# Substitutions in a nanobody designed against a TetR family regulator

The target is a bacterial TetR family transcriptional regulator.

Target sequence: MTDNTARTGAESTGSAGPGAPERAPRRPRADAQRNIDSLLDAAKAVFGTSGVDAPAREIADQAGVGVGTLYRHFPQRSDLVKAVFQHEVDACADAAPALAAAHEPAEALEKWIHRYTEFLAAKRGLAKALHSGDPAFDALPAYFMQRLGPALGSLLEAAAARGEIRADIAPEDLLYAVSNLCMPVTDRGVGYSRRMVGLLIDGLRHGADTSRSRP

Starting nanobody, numbered sequentially along the chain: QVQLVESGGGLVQAGGSLRLSCAASGSISSFYILGWYRQAPGKERELVAAIFRDGATKYADSVKGRFTISRDNAKNTVYLQMNSLKPEDTAVYYCNFGKLLGDGVPYWLRQYWGKGTPVTVSS

Predicted complex (target, then binder):
Amino acid sequence: MTDNTARTGAESTGSAGPGAPERAPRRPRADAQRNIDSLLDAAKAVFGTSGVDAPAREIADQAGVGVGTLYRHFPQRSDLVKAVFQHEVDACADAAPALAAAHEPAEALEKWIHRYTEFLAAKRGLAKALHSGDPAFDALPAYFMQRLGPALGSLLEAAAARGEIRADIAPEDLLYAVSNLCMPVTDRGVGYSRRMVGLLIDGLRHGADTSRSRP
Amino acid sequence: QVQLVESGGGLVQAGGSLRLSCAASGSISSFYILGWYRQAPGKERELVAAIFRDGATKYADSVKGRFTISRDNAKNTVYLQMNSLKPEDTAVYYCNFGKLLGDGVPYWLRQYWGKGTPVTVSS
């Protein structure tokens, strides 16, 4: 593949160095996964600054791999956008048990909500592609809720069980509410969004005694 | 301006075989990736198999060992041999070719899609 960009506009994913007579060395499974992770990190960064129309070579260069390696893992841009989205959802979901193990429940919840706002910022870099109507993305809303709903739910339950926050908030509603507060109202909204999320978190804490469930 | 036309889909019993063909209106040797995607009702479109210009292949885990992608450059045709078919293979199958445009411009491959051929695997 990269032969198309560096060497006649084509590139080689099975590349061996110039003059090498044999196939490229077999990569261990761990090395292949590191290439995927590096590509996902690079794509996240490049999509965040240059948008999803950024050249594939920019992503490959930032990841330190050939463009052919990128195409081998992600034959289409939509394959990469989907993988970045899922990777970011997983990282956000996985942060929940880590925070729960390291902090008291209400503090873990607060830190997780702020981590979720970072995911929302990364998601914005993908928005043009996600809203394109491409059927490659049809299952992503379900994936999002299936991973983040339970992650947030466990933190809410733990904090509510301690009486530290109100117990009547559904995880889905809170995910939606935080997402709405983080809508890109302005380029100047980082401080605004953070303050509004902080106000929401204060409401969860100060409302702890008002959480009475109805049958 | 390359046009892709799939054929070979249809109804088959579980355990059976089908061979899909994708005939191109021009040379397929110039494409970087030749491949097949599929989409079942209510599901996302997914990669099934691809063959790269250097001959390397890629398969979805769900079809490895059962499906084989191949090419005939002389006939400008790409094939998907589907063996040991299962009801979960039921989908519309699309051929999709990716072409690198320009002399090394590092943009995403230009995508060419067929109209799709339905495959139904009955139990």

All structures are computed, and each effect on binding is judged from the modelled interface rather than measured.

Round 1. L100S and L109M alter the binder's CDR3, where L100 grazes target Y71 and L109 rests against it. The pair is predicted to destabilize the complex. No reliable pose emerges, so neither substitution can be singled out, and the starting design remains the parent sequence.

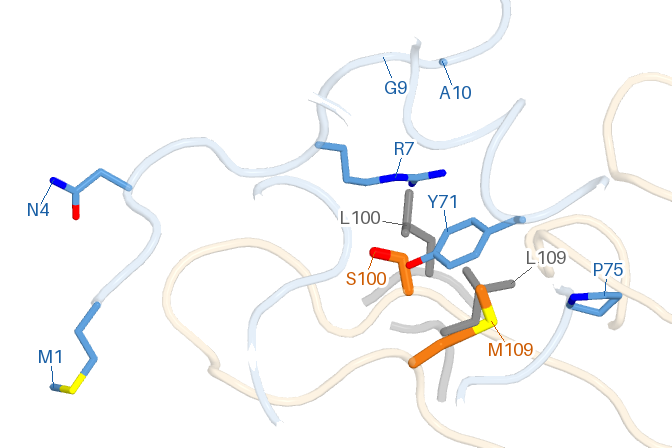
L109M and L100S with target Y71 and P75; old side chains are gray, new ones orange and target residues blue. In every panel, a dashed line is a polar contact in that particular model; the discussion ignores those that don't recur across predictions.

Round 2. L100I replaces the leucine at the edge of target Y71, and Y107L replaces a CDR3 tyrosine joined to Y71 by a backbone hydrogen bond. Destabilization is predicted. The variant's placement is uncertain, and the original contacts offer no clear explanation.

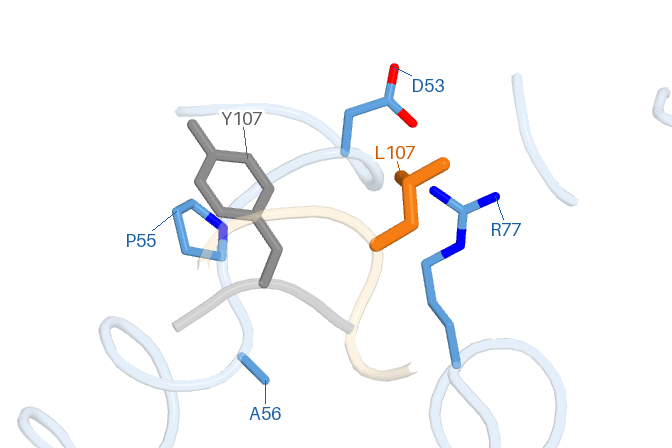
Y107L, laid onto the parent's pose, with target D53, P55, A56 and R77.

Round 3. Y32R changes a CDR1 tyrosine lying against target Y71, while D103G changes a CDR3 residue with no persistent contact. Together they are predicted to destabilize the complex. No dependable pose results, but charged arginine may be a poorer partner for Y71 than an aromatic ring.

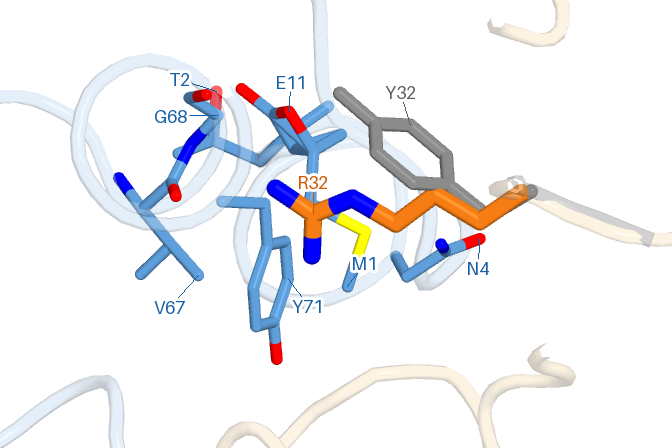
Y32R, laid onto the parent's pose, with target V67, G68 and Y71.

Round 4. L100V, beside target Y71, accompanies W108Y in CDR3. Binder W108 nestles among target A56, L70, Y71, Q76, R77 and L80 and hydrogen-bonds to the A54 backbone. The complex is predicted to be destabilized, and its geometry is unresolved. Tyrosine may fit this largely nonpolar pocket less well than the larger indole.

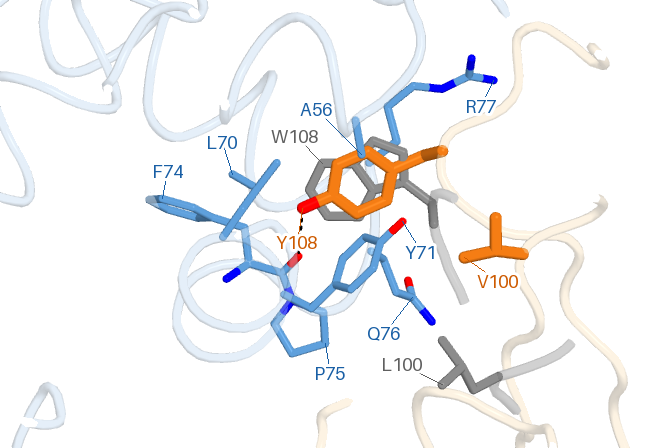
W108Y and L100V with target A56, L70, Y71, Q76 and R77.

Round 5. N96I and G104P both fall in CDR3, where N96 hydrogen-bonds to target Q76 and G104 has no regular partner. They are predicted to destabilize the complex. Although no trustworthy pose is available, isoleucine cannot make the side-chain bond, and proline may constrain the loop.

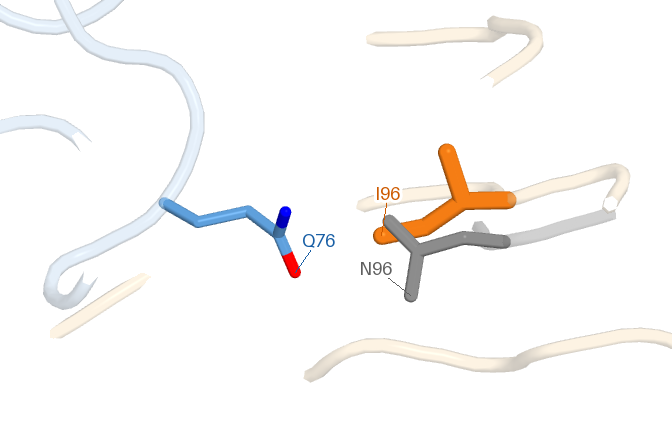
N96I with target Q76.

Round 6. D54E lengthens the CDR2 residue that forms a salt bridge with target R72. Y107D and L109E put acids at CDR3 positions that contact target Y71. The prediction is a less stable complex, with no well-defined arrangement. Burying carboxylates near Y71 could be costly, and glutamate may misalign the bridge.

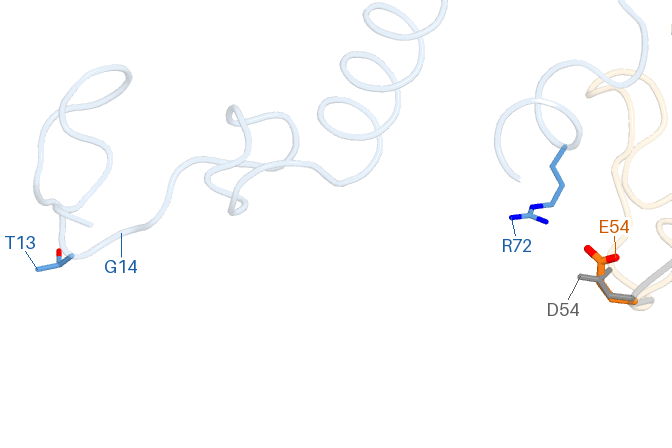
D54E with target R72.

Round 7. D54N neutralizes the binder's partner for target R72, and L100N makes the residue skimming target Y71 polar. This combination is predicted to destabilize the complex. The pose is uncertain, but loss of the salt bridge is a plausible cause.

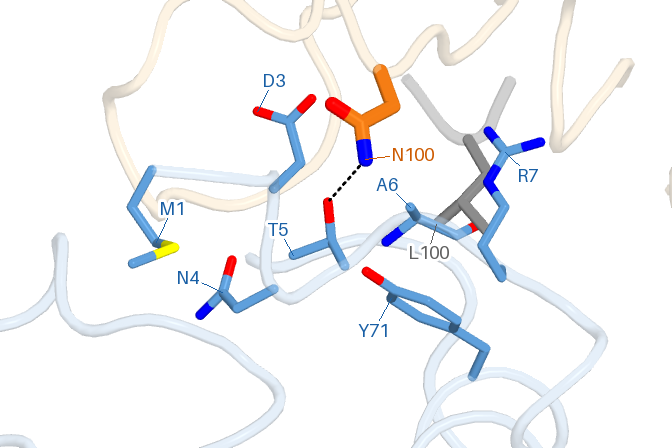
L100N with target Y71 and N-terminal residues including M1 and N4.

Round 8. F52D replaces a CDR2 ring lying against target R72, and N96Q extends the amide bonded to target Q76. Predicted stability falls, and the binder cannot be placed reliably. Aspartate offers R72 a charge but no broad face, while glutamine may be too long for the Q76 bond. The parent sequence is still the starting design.

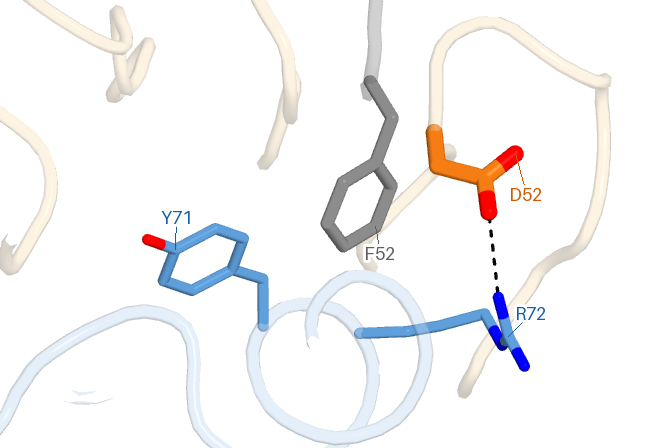
F52D with target Y71 and R72.

Round 9. P106A and Y107H change adjacent CDR3 residues. P106 pairs backbone to backbone with target A56 and touches target R57, while Y107 has its backbone bond to target Y71. The substitutions are predicted to stabilize the complex and are carried forward. A106 extends the backbone pairing to R57 and also reaches target V67, H107 keeps the Y71 bond, and binder K58 meets target H73. Alanine's backbone NH, which proline lacks, may help, although its effect is not isolated.

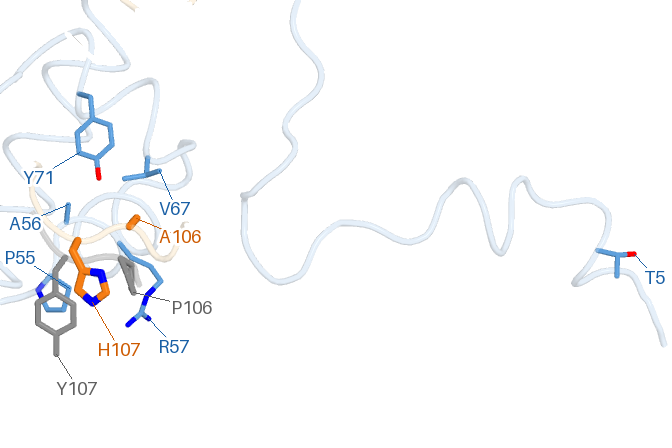
P106A and Y107H with target P55, A56, R57, V67 and Y71.

Round 10. L101N changes a CDR3 residue with no lasting contact, and L109M again replaces the leucine against target Y71. Stabilization is predicted, and both join the parent sequence. N101 remains unengaged, whereas M109 keeps the packing and adds a backbone hydrogen bond with Y71. Binder K58 gains target P75, and binder R45 loses a backbone bond with target K82. Flexible methionine may settle better around Y71, though round 1 suggests that any benefit depends on the surrounding sequence.

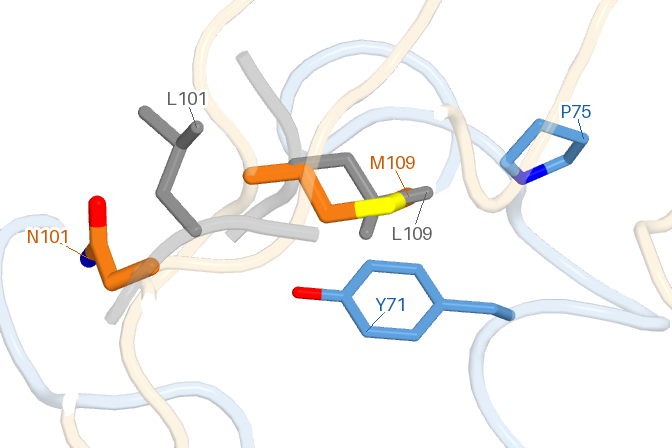
L109M and L101N with target Y71 and P75.

Round 11. Y32G and I33T shrink CDR1 side chains that both touch target Y71, with I33 also covering target P75. They are predicted to destabilize the complex strongly. G32 loses contact and T33 only brushes P75, which binder F52 now reaches and binder K58 leaves. The loss of nonpolar cover over these target rings is the likely cause.

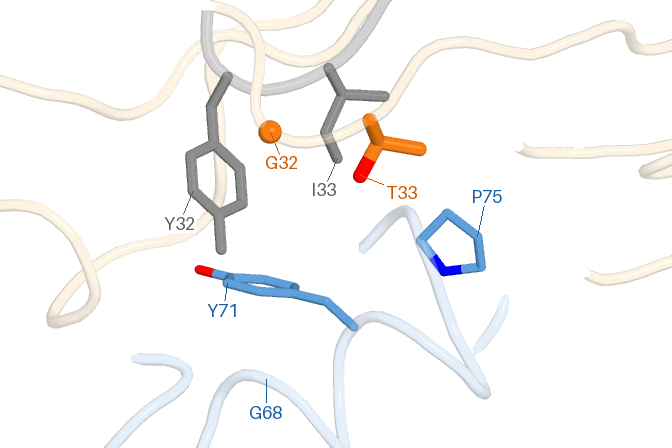
I33T and Y32G with target G68, Y71 and P75.

Round 12. L100D, D103K and V105H all lie in CDR3. L100 grazes target Y71, and the other two have no consistent partner. The set is predicted to stabilize the complex and enters the parent sequence. The pose shifts, H105 gains a backbone hydrogen bond with Y71, and binder R45 loses its salt bridge to target D134. The new bond may contribute, as may indirect effects of D100 and K103, which hold no target contact. Leucine at 100 thus appears dispensable.

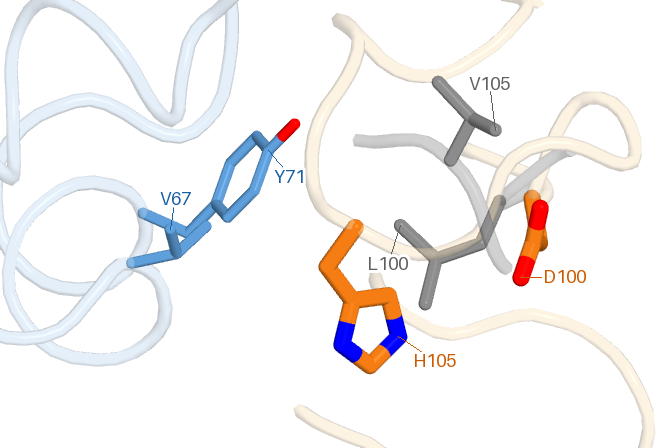
V105H and L100D with target V67 and Y71, the old binder laid onto the new pose.

Round 13. H105G replaces the residue newly bonded to target Y71, and A106P restores proline where the binder's backbone pairs with target A56 and R57. A large destabilization is predicted. The binder adopts another pose, with G105 bonded to the backbone of target D53 and P106 against target R77. Flexible glycine beside rigid proline probably reshapes the loop, giving up its earlier bonds.

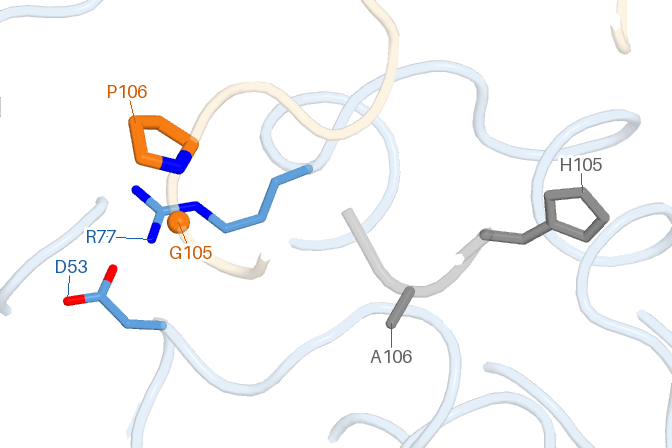
A106P and H105G with target D53 and R77, the old binder laid onto the new pose.

Round 14. Y32L replaces the ring against target Y71, T57H changes a noncontacting CDR2 residue, and W108Y revisits the pocket. The complex is predicted to be much less stable. L32 and H57 make no sustained contact. Y108 touches the same pocket residues but bonds to the backbone of target F74 instead of A54. Binder R45 regains target D134 but loses its backbone bond to P135, and packing is lost between binder Y37 and target D79 and between binder A56 and target R72. Both the missing ring at 32 and the altered pocket fit may matter.

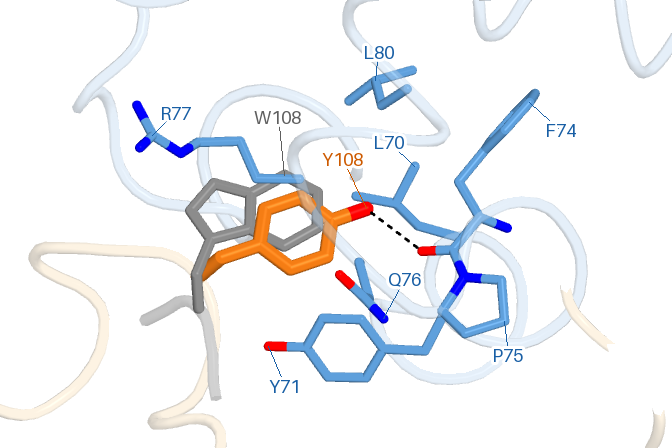
W108Y with target L70, Y71, F74, Q76, R77 and L80.

Round 15. Y32L, at target Y71, is combined with A56V and T57P in CDR2, where binder A56 touches target R72 and T57 is free of the target. These are predicted to destabilize the complex. The pose shifts, L32 and P57 are unengaged, V56 only skims R72, and binder H105 loses its Y71 bond. Leucine again seems unable to replace tyrosine, though the CDR2 changes may also contribute.

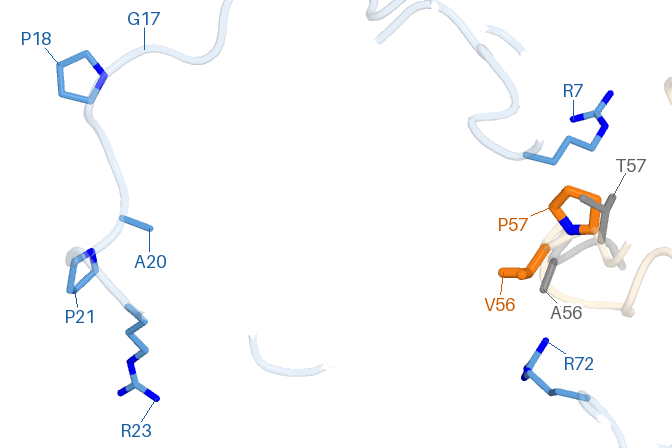
A56V and T57P with target R72 and N-terminal residues including P18 and P21.

Round 16. I33L reshapes the CDR1 side chain against target Y71 and P75, and N96D charges the binder's partner for target Q76. Predicted stability drops sharply, and no credible pose is found. Leucine's branching may fit poorly, and aspartate cannot donate a hydrogen bond as asparagine can.

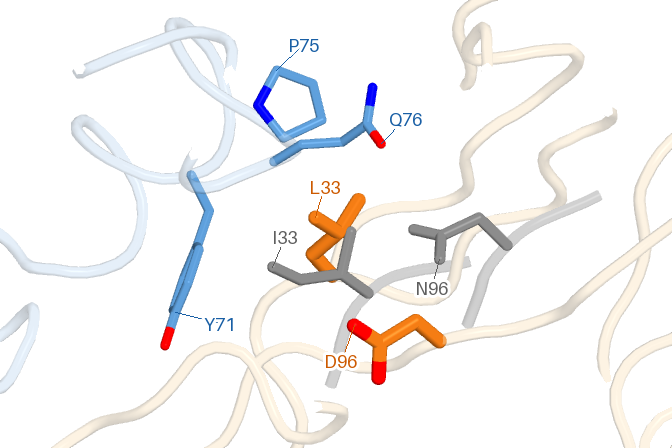
I33L and N96D with target Y71, P75 and Q76.

Round 17. T57W enlarges the noncontacting CDR2 residue, while W108T replaces the tryptophan in the target's pocket. They are predicted to destabilize the complex severely. The pose is undetermined, but threonine would probably leave much of the pocket empty.

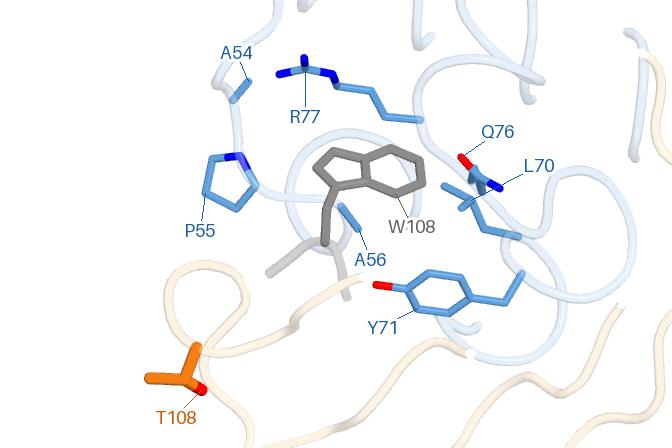
W108T, laid onto the parent's pose, with target A54, A56, L70, Y71, Q76 and R77.

The best design is that of round 12, carrying L100D, L101N, D103K, V105H, P106A, Y107H and L109M. Its interface is modelled with confidence, and its complex is predicted to be far more stable than the starting one.

Final sequence: QVQLVESGGGLVQAGGSLRLSCAASGSISSFYILGWYRQAPGKERELVAAIFRDGATKYADSVKGRFTISRDNAKNTVYLQMNSLKPEDTAVYYCNFGKDNGKGHAHWMRQYWGKGTPVTVSS

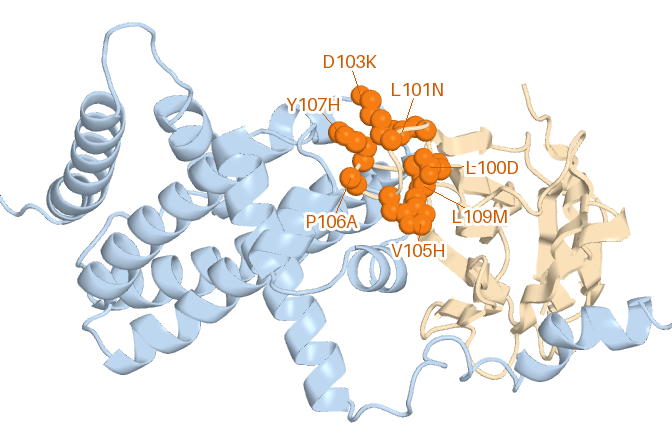
The final complex, with the target pale blue, the binder pale orange and side chains that differ from the start as orange spheres.

Although no substitution was tested alone, the predictions favor tryptophan at binder position 108, filling the target's pocket around L70 and L80 and bonding to the A54 backbone. Target Y71 and P75 favor nonpolar cover: aromatic Y32 and flexible M109 against Y71, and branched I33 against both. In CDR3, alanine at 106 with histidines at 105 and 107 supports backbone bonds with target A56, R57 and Y71. Target R72 favors the ring of binder F52 and the short acid D54, while target Q76 favors the neutral amide N96. Framework residues Y37, Q39, E44 and R45, never varied, add polar contacts with target Q76, D79, K82, P135 and D138.

The predictions argue against smaller residues at 108, loss of the ring at 32, replacement of I33, F52, D54 or N96, acids at 107 and 109, and a glycine–proline pair at 105 and 106. Positions 100, 101 and 103 can accept polar or charged side chains.